Interviewer: The target is a DUF3846 domain-containing protein from an unclassified Pseudonocardia, with this sequence: MNETATIKVMTIAPNGDLSDVELPSGNVLQGLYSAIGCHCVDLLRLTDTLDMWVDDDGLMNGSAVNMPATAVAHAFGWTHQIYAGTVVLAEHSANGDTVSLRPELRAAVRGILGA

The starting minibinder is: MSKQKKALKWFRIVIKRSPVENVYSNIILMADSFKEQVKGDPEAVKVAEELKERVEKAFEEAGGDLEKLREKMYKAINELIEKVD

The predicted pose of the binder on its target:
Amino acid sequence: MNETATIKVMTIAPNGDLSDVELPSGNVLQGLYSAIGCHCVDLLRLTDTLDMWVDDDGLMNGSAVNMPATAVAHAFGWTHQIYAGTVVLAEHSANGDTVSLRPELRAAVRGILGA
Amino acid sequence: MSKQKKALKWFRIVIKRSPVENVYSNIILMADSFKEQVKGDPEAVKVAEELKERVEKAFEEAGGDLEKLREKMYKAINELIEKVD
């Protein structure tokens, strides 16, 4: 993969703002840290391909509860926790690499949220 | 659709999907956070407060029966969604 290539992901802010964001494919982890605003991330594998990246410390560091992200996680069956802070939705390949969020899944998430 | 009505629809997803042992505490915590996030908007704050009141009443009426609690909370959120423009 070209080091200048990007992947296209979606952020969900605690207030419900949805943003399309490009991250460098050669430095996805730092891109996640920057997009979320944290030092440590956790991964929820919502489906065979759909990932939600969250601030691993978000509930402990005073971040605002992210109701829309929590609703998305619950809609996909991840129901035992609430989440705080900005989250990133992306996908993973069969090799486990983080890749772009497909337009179809982007639309499905927007539909769940009424956006 | 107002931001508070959108938020209520998100709360409804959580009420439907949360484990019965967590649903009450999840909604109270989420409602308190929402209230803080919208503290400059009196109408949104009023909706958050009314959600809490209805959910607390559901908790009292359920008397420790967790499935009854979820049912009452789900009825309460639906009624509030219909009330809010």
């Amino acid at each position: 993969m070209n080091e200048t290539a990007t992947i296209k992901v979606m952020t969900i802010a605690p207030n419900g703002d949805l943003s399309d964001v490009e991250l460098p494919s050669g430095n996805v982890l730092q891109g996640l840290y920057s997009a979320i605003g944290c030092h440590c991330v956790d991964l929820l594998r919502l489906t065979d391909t759909l990932d939600m990246w969250v601030d691993d410390d978000g509930l402990m560091n005073g971040s605002a509860v992210n109701m829309p992200a929590t609703a998305v996680a619950h809609a996909f069956g991840w129901t035992h926790q609430i989440y705080a802070g900005t989250v990133v939705l992306a996908e993973h390949s069969a090799n486990g690499d983080t890749v772009s969020l497909r337009p179809e899944l982007r639309a499905a998430v927007r539909g769940i949220l009424g956006a | 659709m107002s931001k508070q009505k959108k938020a209520l629809k998100w709360f409804r997803i959580v009420i439907k999907r949360s484990p019965v042992e967590n649903v009450y505490s999840n909604i109270i915590l989420m409602a308190d956070s929402f209230k803080e996030q919208v503290k400059g908007d009196p109408e949104a704050v009023k909706v958050a407060e009314e959600l809490k009141e209805r959910v607390e009443k559901a908790f009292e009426e359920a008397g420790g029966d967790l499935e009854k609690l979820r049912e009452k909370m789900y009825k309460a959120i639906n009624e509030l969604i219909e009330k809010v423009d």

Designer: All structures and binding effects here are computed predictions, not experimental measurements.

Interviewer: The first step makes the binder replacements V14L, N26H and F34L. What happens?

Designer: The original residues touch target H74, I82 and M67, respectively. Together, the replacements are predicted to weaken binding greatly. The variant cannot be placed reliably on the target, so contacts cannot explain the loss. The starting design remains the incumbent, our best so far.

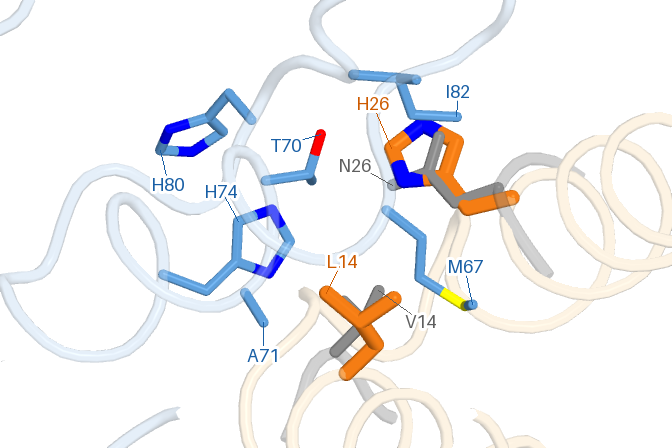
V14L and N26H are shown near target H74 and I82, with old side chains gray, new ones orange and target residues blue. The close-ups each come from a single predicted structure, whose polar contacts are dashed; a bond that most other predictions lack is treated as absent in the text.

Interviewer: What about R17K with P19K?

Designer: In the binder's first helix, R17 lies against target H74 and A75, while P19, in the following loop, touches target T79. The pair is predicted to strengthen binding and joins the incumbent. K17 retains target H74, and K19 adds target H80 and a backbone-to-backbone hydrogen bond with target T79. Unlike proline, lysine has a backbone NH to donate, which may contribute, though neither replacement is tested alone.

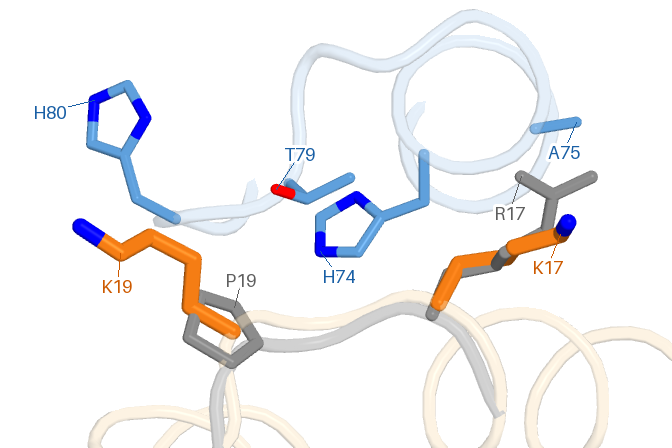
R17K and P19K are shown with target H74, A75, T79 and H80.

Interviewer: And S18A, in that loop?

Designer: In the incumbent, S18 hydrogen-bonds to the backbone of target T79. Predicted binding is essentially unchanged. Alanine only grazes target H74 and T79, suggesting that the hydroxyl is dispensable in this setting. The incumbent keeps serine.

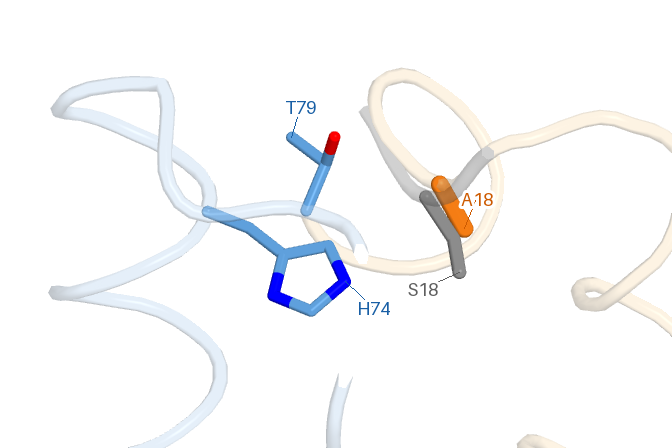
S18A is shown beside target H74 and T79.

Interviewer: How does N26L fare?

Designer: N26, in the binder's second helix, rests against target Q81 and I82. Leucine is expected to hurt badly and is dropped. It touches only Q81 of that pair, and binder N22 loses target H80. A branched, nonpolar side chain may fit this partly polar target loop less well than an amide.

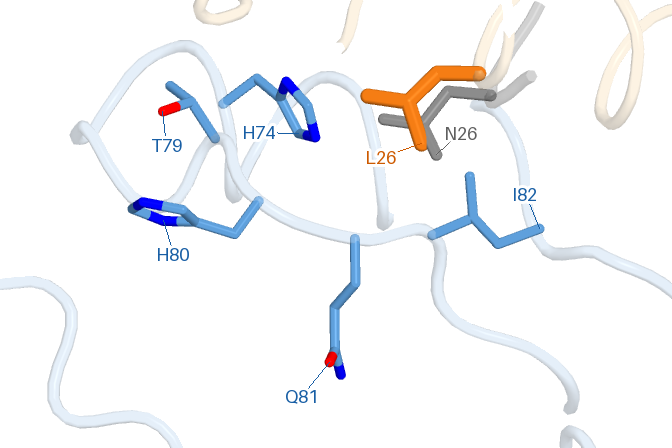
N26L is shown near target H80, Q81 and I82.

Interviewer: What does M30W do, one turn along?

Designer: Binder M30 spans target M67 and I82. Tryptophan is computed to be unfavorable, so methionine stays. The new side chain touches target V65, M67 and P68 and hydrogen-bonds to the V65 backbone, but gives up I82. Binder W10 also loses target M67, so the bulky ring probably disturbs the surrounding packing.

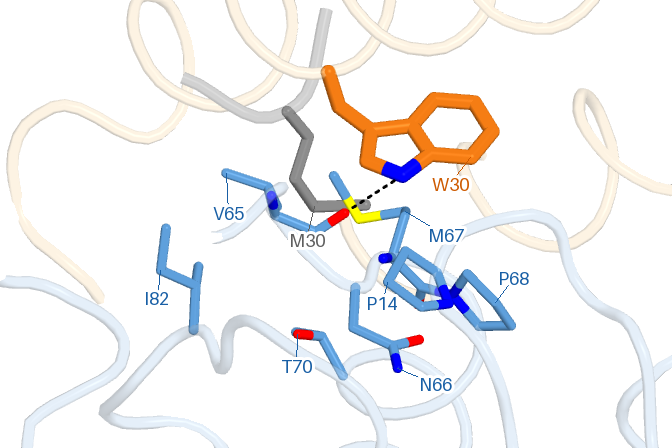
M30W is shown among target V65, M67, P68 and I82.

Interviewer: What happens with F11L?

Designer: F11, on the binder's first helix, contacts target M67. This replacement is predicted to improve binding and is carried forward. Leucine keeps that contact, while binder M30 gains target V65 and T70. A smaller hydrophobic side chain may let both helices settle more comfortably around the target's methionine.

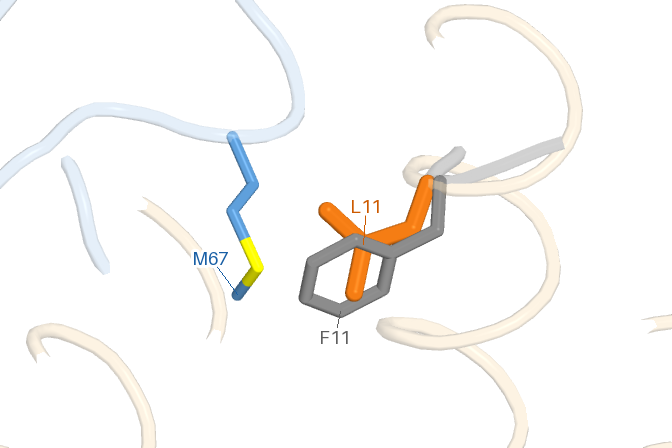
F11L is shown next to target M67.

Interviewer: And N26G?

Designer: Binder N26 now leans on target I82. The glycine variant is expected to be a much weaker binder and is set aside. Glycine hardly reaches target I82, and binder L29 and N22 lose target I82 and H80, respectively. Removing the side chain probably costs packing, and glycine may also loosen the helix.

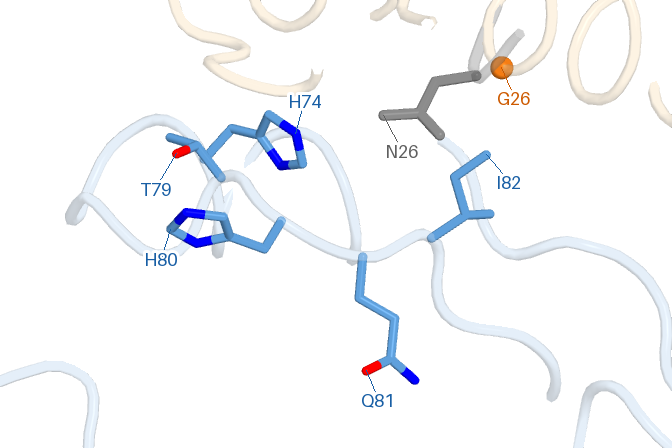
N26G is shown with target H80, Q81 and I82.

Interviewer: What comes of A7M?

Designer: A7, in the binder's first helix, also touches target M67. Methionine is expected to help, and it enters the incumbent. It keeps that contact, while binder W10 gains target A71, and binder V14 and S18 engage target H74. Some contacts disappear, including binder S33's hydrogen bond to target V65, but the longer, flexible side chain may cover target M67 better.

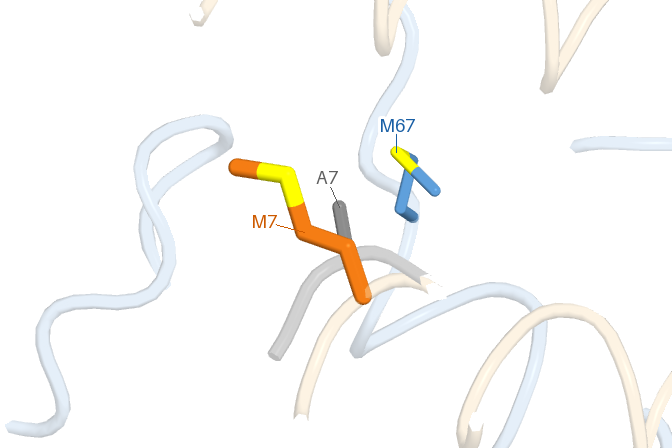
A7M is shown beside target M67.

Interviewer: How about S33N together with Q37Y?

Designer: On the binder's second helix, S33 touches target V65 and M67, and Q37 hydrogen-bonds to the backbone of target P14. The pair is predicted to impair binding severely and is not kept. N33 loses target M67, although Y37 contacts target P14 and N15 and bonds to the P14 and V65 backbones. The lost contact may matter, but it does not readily explain so large a drop.

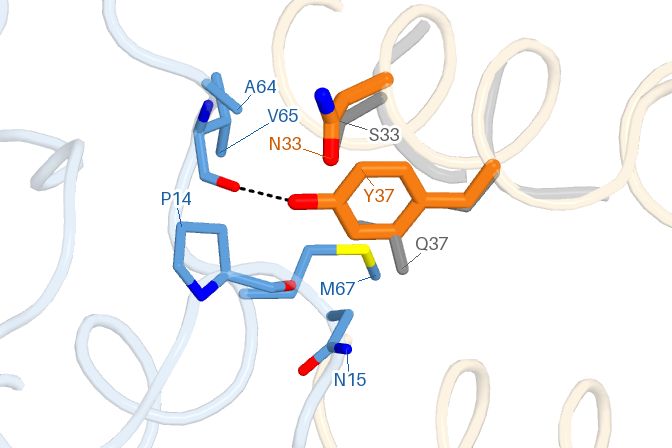
Q37Y and S33N are shown near target P14, N15, V65 and M67.

Interviewer: The next step combines L29I, K39E and K57E. What is the result?

Designer: L29, in the binder's second helix, only brushes target V65 and I82. Its loop residue K39 and third-helix K57 have no consistent target contact. The combination is computed to be favorable, and all three are retained. I29 sits against target I82, while neither glutamate makes a lasting contact. Isoleucine's shape may fit better, but the change in charge could also contribute.

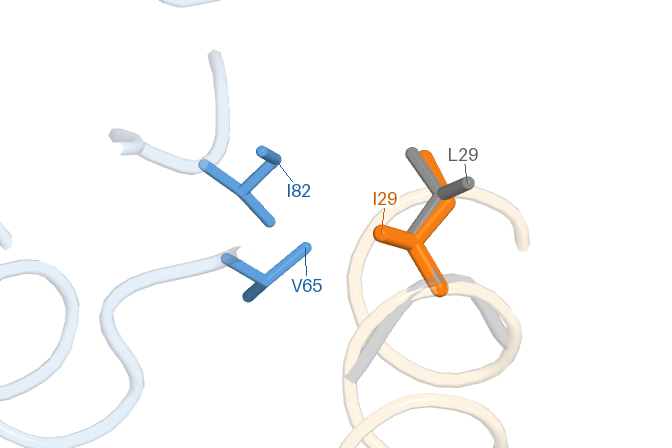
L29I is shown with target V65 and I82.

Interviewer: What about I13A?

Designer: I13, on the binder's first helix, covers target A71. Alanine is predicted to weaken binding sharply, so isoleucine stays. A13 scarcely reaches target A71, and binder W10 loses its packing against target A71 and L113. The small target alanine probably needs a substantial hydrophobic partner to fill the space above it.

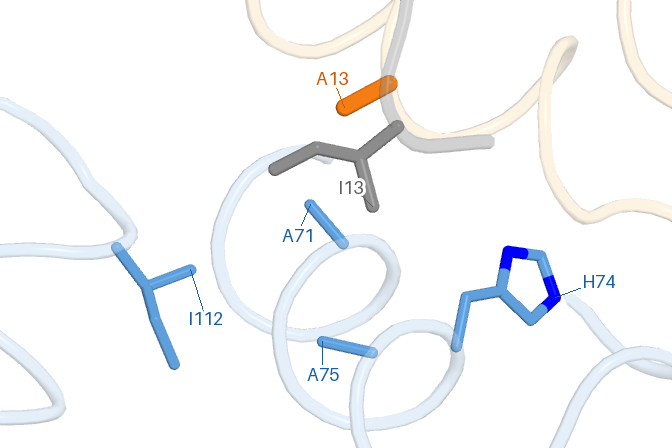
I13A is shown near target A71, H74, A75 and I112.

Interviewer: And L11F with F34L?

Designer: Binder L11 and F34 both contact target M67. Exchanging them is expected to hurt greatly, and the incumbent stands. Both new residues still touch target M67, but binder M7 no longer does. Restoring F11 undoes an earlier gain, so the ring's placement plausibly matters, though the share due to F34L is unknown.

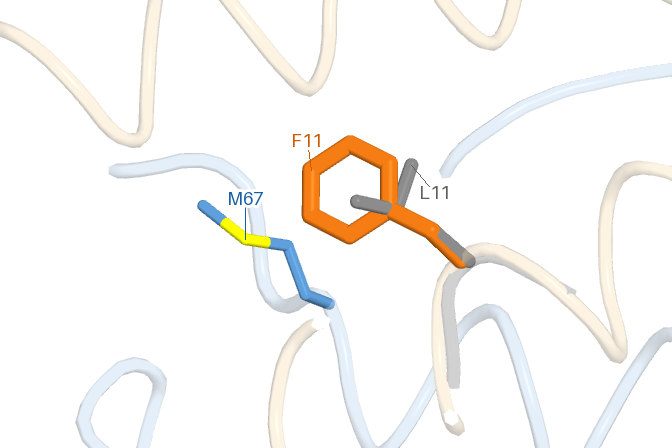
L11F is shown beside target M67.

Interviewer: What do M7V and S33Q do?

Designer: Binder M7 touches target M67, and S33 touches target V65 and M67. This variant is expected to be a weaker binder and is dropped. V7 keeps its contact and Q33 bonds to the target V65 backbone, but Q33 and binder L11 are out of contact with target M67. Poorer coverage there may outweigh the added hydrogen bond, with either replacement possibly responsible.

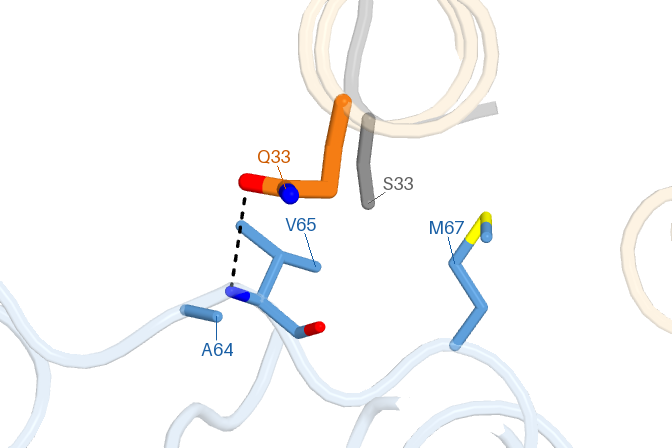
S33Q is shown with target A64, V65 and M67.

Interviewer: How do S18A, N22D and S33A fare together?

Designer: Binder S18 now hydrogen-bonds to target H74, N22 in the second helix touches target H80, and S33 meets target V65 and M67. The set is predicted to impair binding and is not adopted. A33 preserves its contacts, but A18 and D22 only skim the target, and binder K19 loses its backbone bond to target T79. A looser hold on that target loop is a plausible cause.

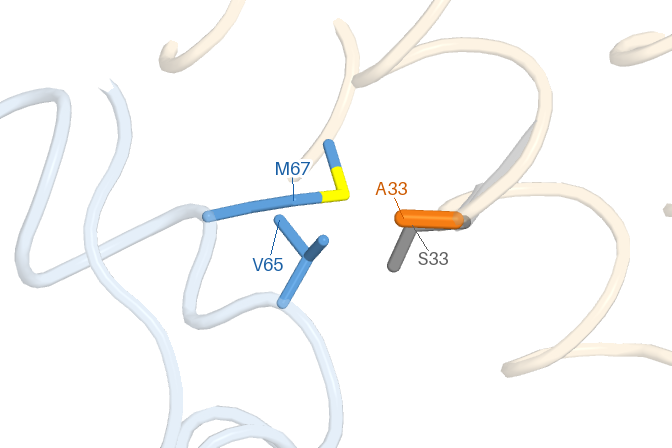
S33A is shown near target V65 and M67.

Interviewer: What about K3R, M7H and L11N?

Designer: In the binder's first helix, K3 hydrogen-bonds to the backbone of target N15, while M7 and L11 touch target M67. The combination is computed to be highly unfavorable and is discarded. No dependable bound arrangement emerges. Putting polar groups against a nonpolar methionine may be costly, but there are no contacts to confirm that.

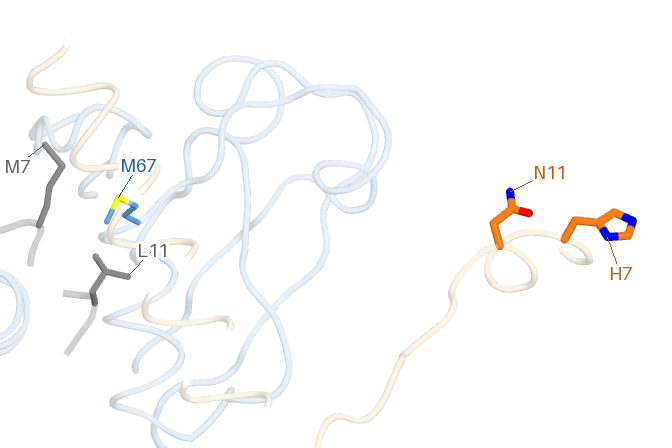
L11N and M7H are shown near target M67, with the variant overlaid on the earlier design's pose.

Interviewer: And K3P alone?

Designer: That replaces the lysine bonded to the target N15 backbone. It is predicted to weaken binding greatly, so lysine stays. Proline makes no persistent contact, and binder V14 and S18 lose target H74. Besides removing a hydrogen bond, proline may distort the start of the helix and shift how it docks.

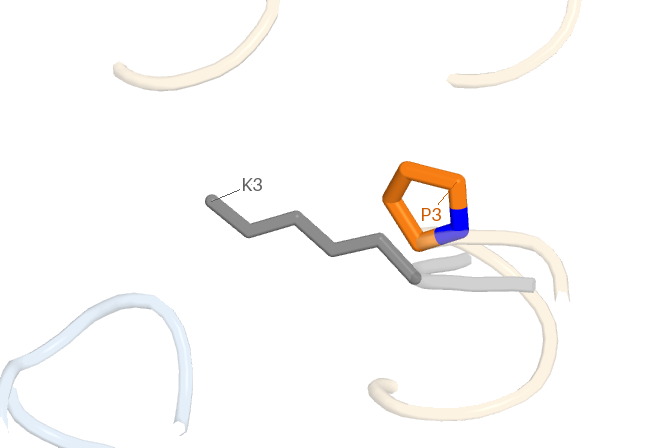
K3P is shown with the old binder overlaid on the new pose and no target residue close enough to draw.

Interviewer: What happens with I13V, N26D and I29V?

Designer: Binder I13 contacts target A71, N26 contacts target Q81 and I82, and I29 contacts target I82. The variant is expected to be a far weaker binder, leaving the incumbent in place. Both valines keep their partners, with V13 adding target A75 and V29 adding target V65, but D26 loses target Q81. Earlier results at binder position 26 make aspartate a suspect, although this step does not isolate it.

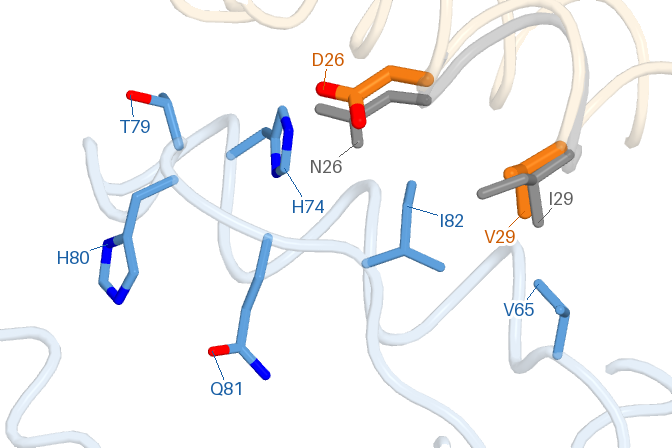
N26D and I29V are shown with target V65, Q81 and I82.

Interviewer: Which design is best overall?

Designer: The incumbent carrying A7M, F11L, R17K, P19K, L29I, K39E and K57E. It has a confidently modelled interface and is predicted to bind far more strongly than the starting design.

Its sequence is: MSKQKKMLKWLRIVIKKSKVENVYSNIIIMADSFKEQVEGDPEAVKVAEELKERVEEAFEEAGGDLEKLREKMYKAINELIEKVD

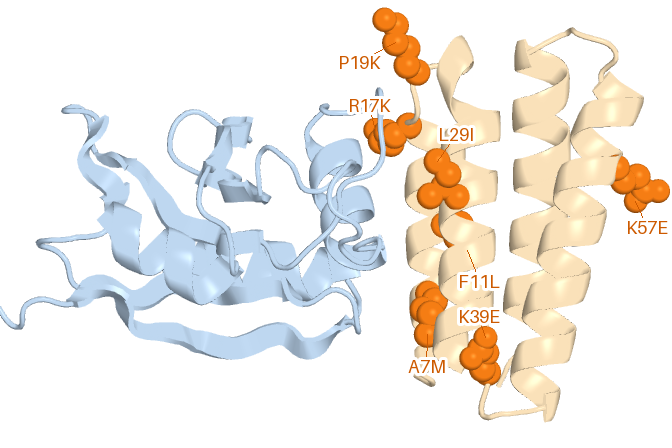
The whole final complex is shown with the target pale blue, the binder pale orange and side chains that differ from the start as orange spheres.

Interviewer: What does this target want from a binder?

Designer: The predictions favor a well-fitted, mostly hydrophobic enclosure for target M67, formed by binder M7, W10, L11, M30, S33 and F34. Shape counts: methionine is preferred to alanine at 7 and to tryptophan at 30, and leucine to phenylalanine at 11. Binder W10, I13 and V14 supply nonpolar bulk over target A71, and W10 also touches target L113 and bonds to its backbone.

Along the target loop from T79 to I82, they favor asparagine at binder position 26, supported by N22, hydrophobic I29 and the backbone bond from K19, though I29 and K19 arrive only alongside other replacements. Binder K17 and S18 meet target H74, while K3 and K6 bond to the backbones of target N15 and G114.

The predictions argue against proline at binder position 3, alanine at 13 and replacing N26. Less directly, through combined replacements, they disfavor polar residues at 7 and 11 and larger side chains at 33. New hydrogen bonds to target V65 do not appear to compensate for disturbed packing around target M67.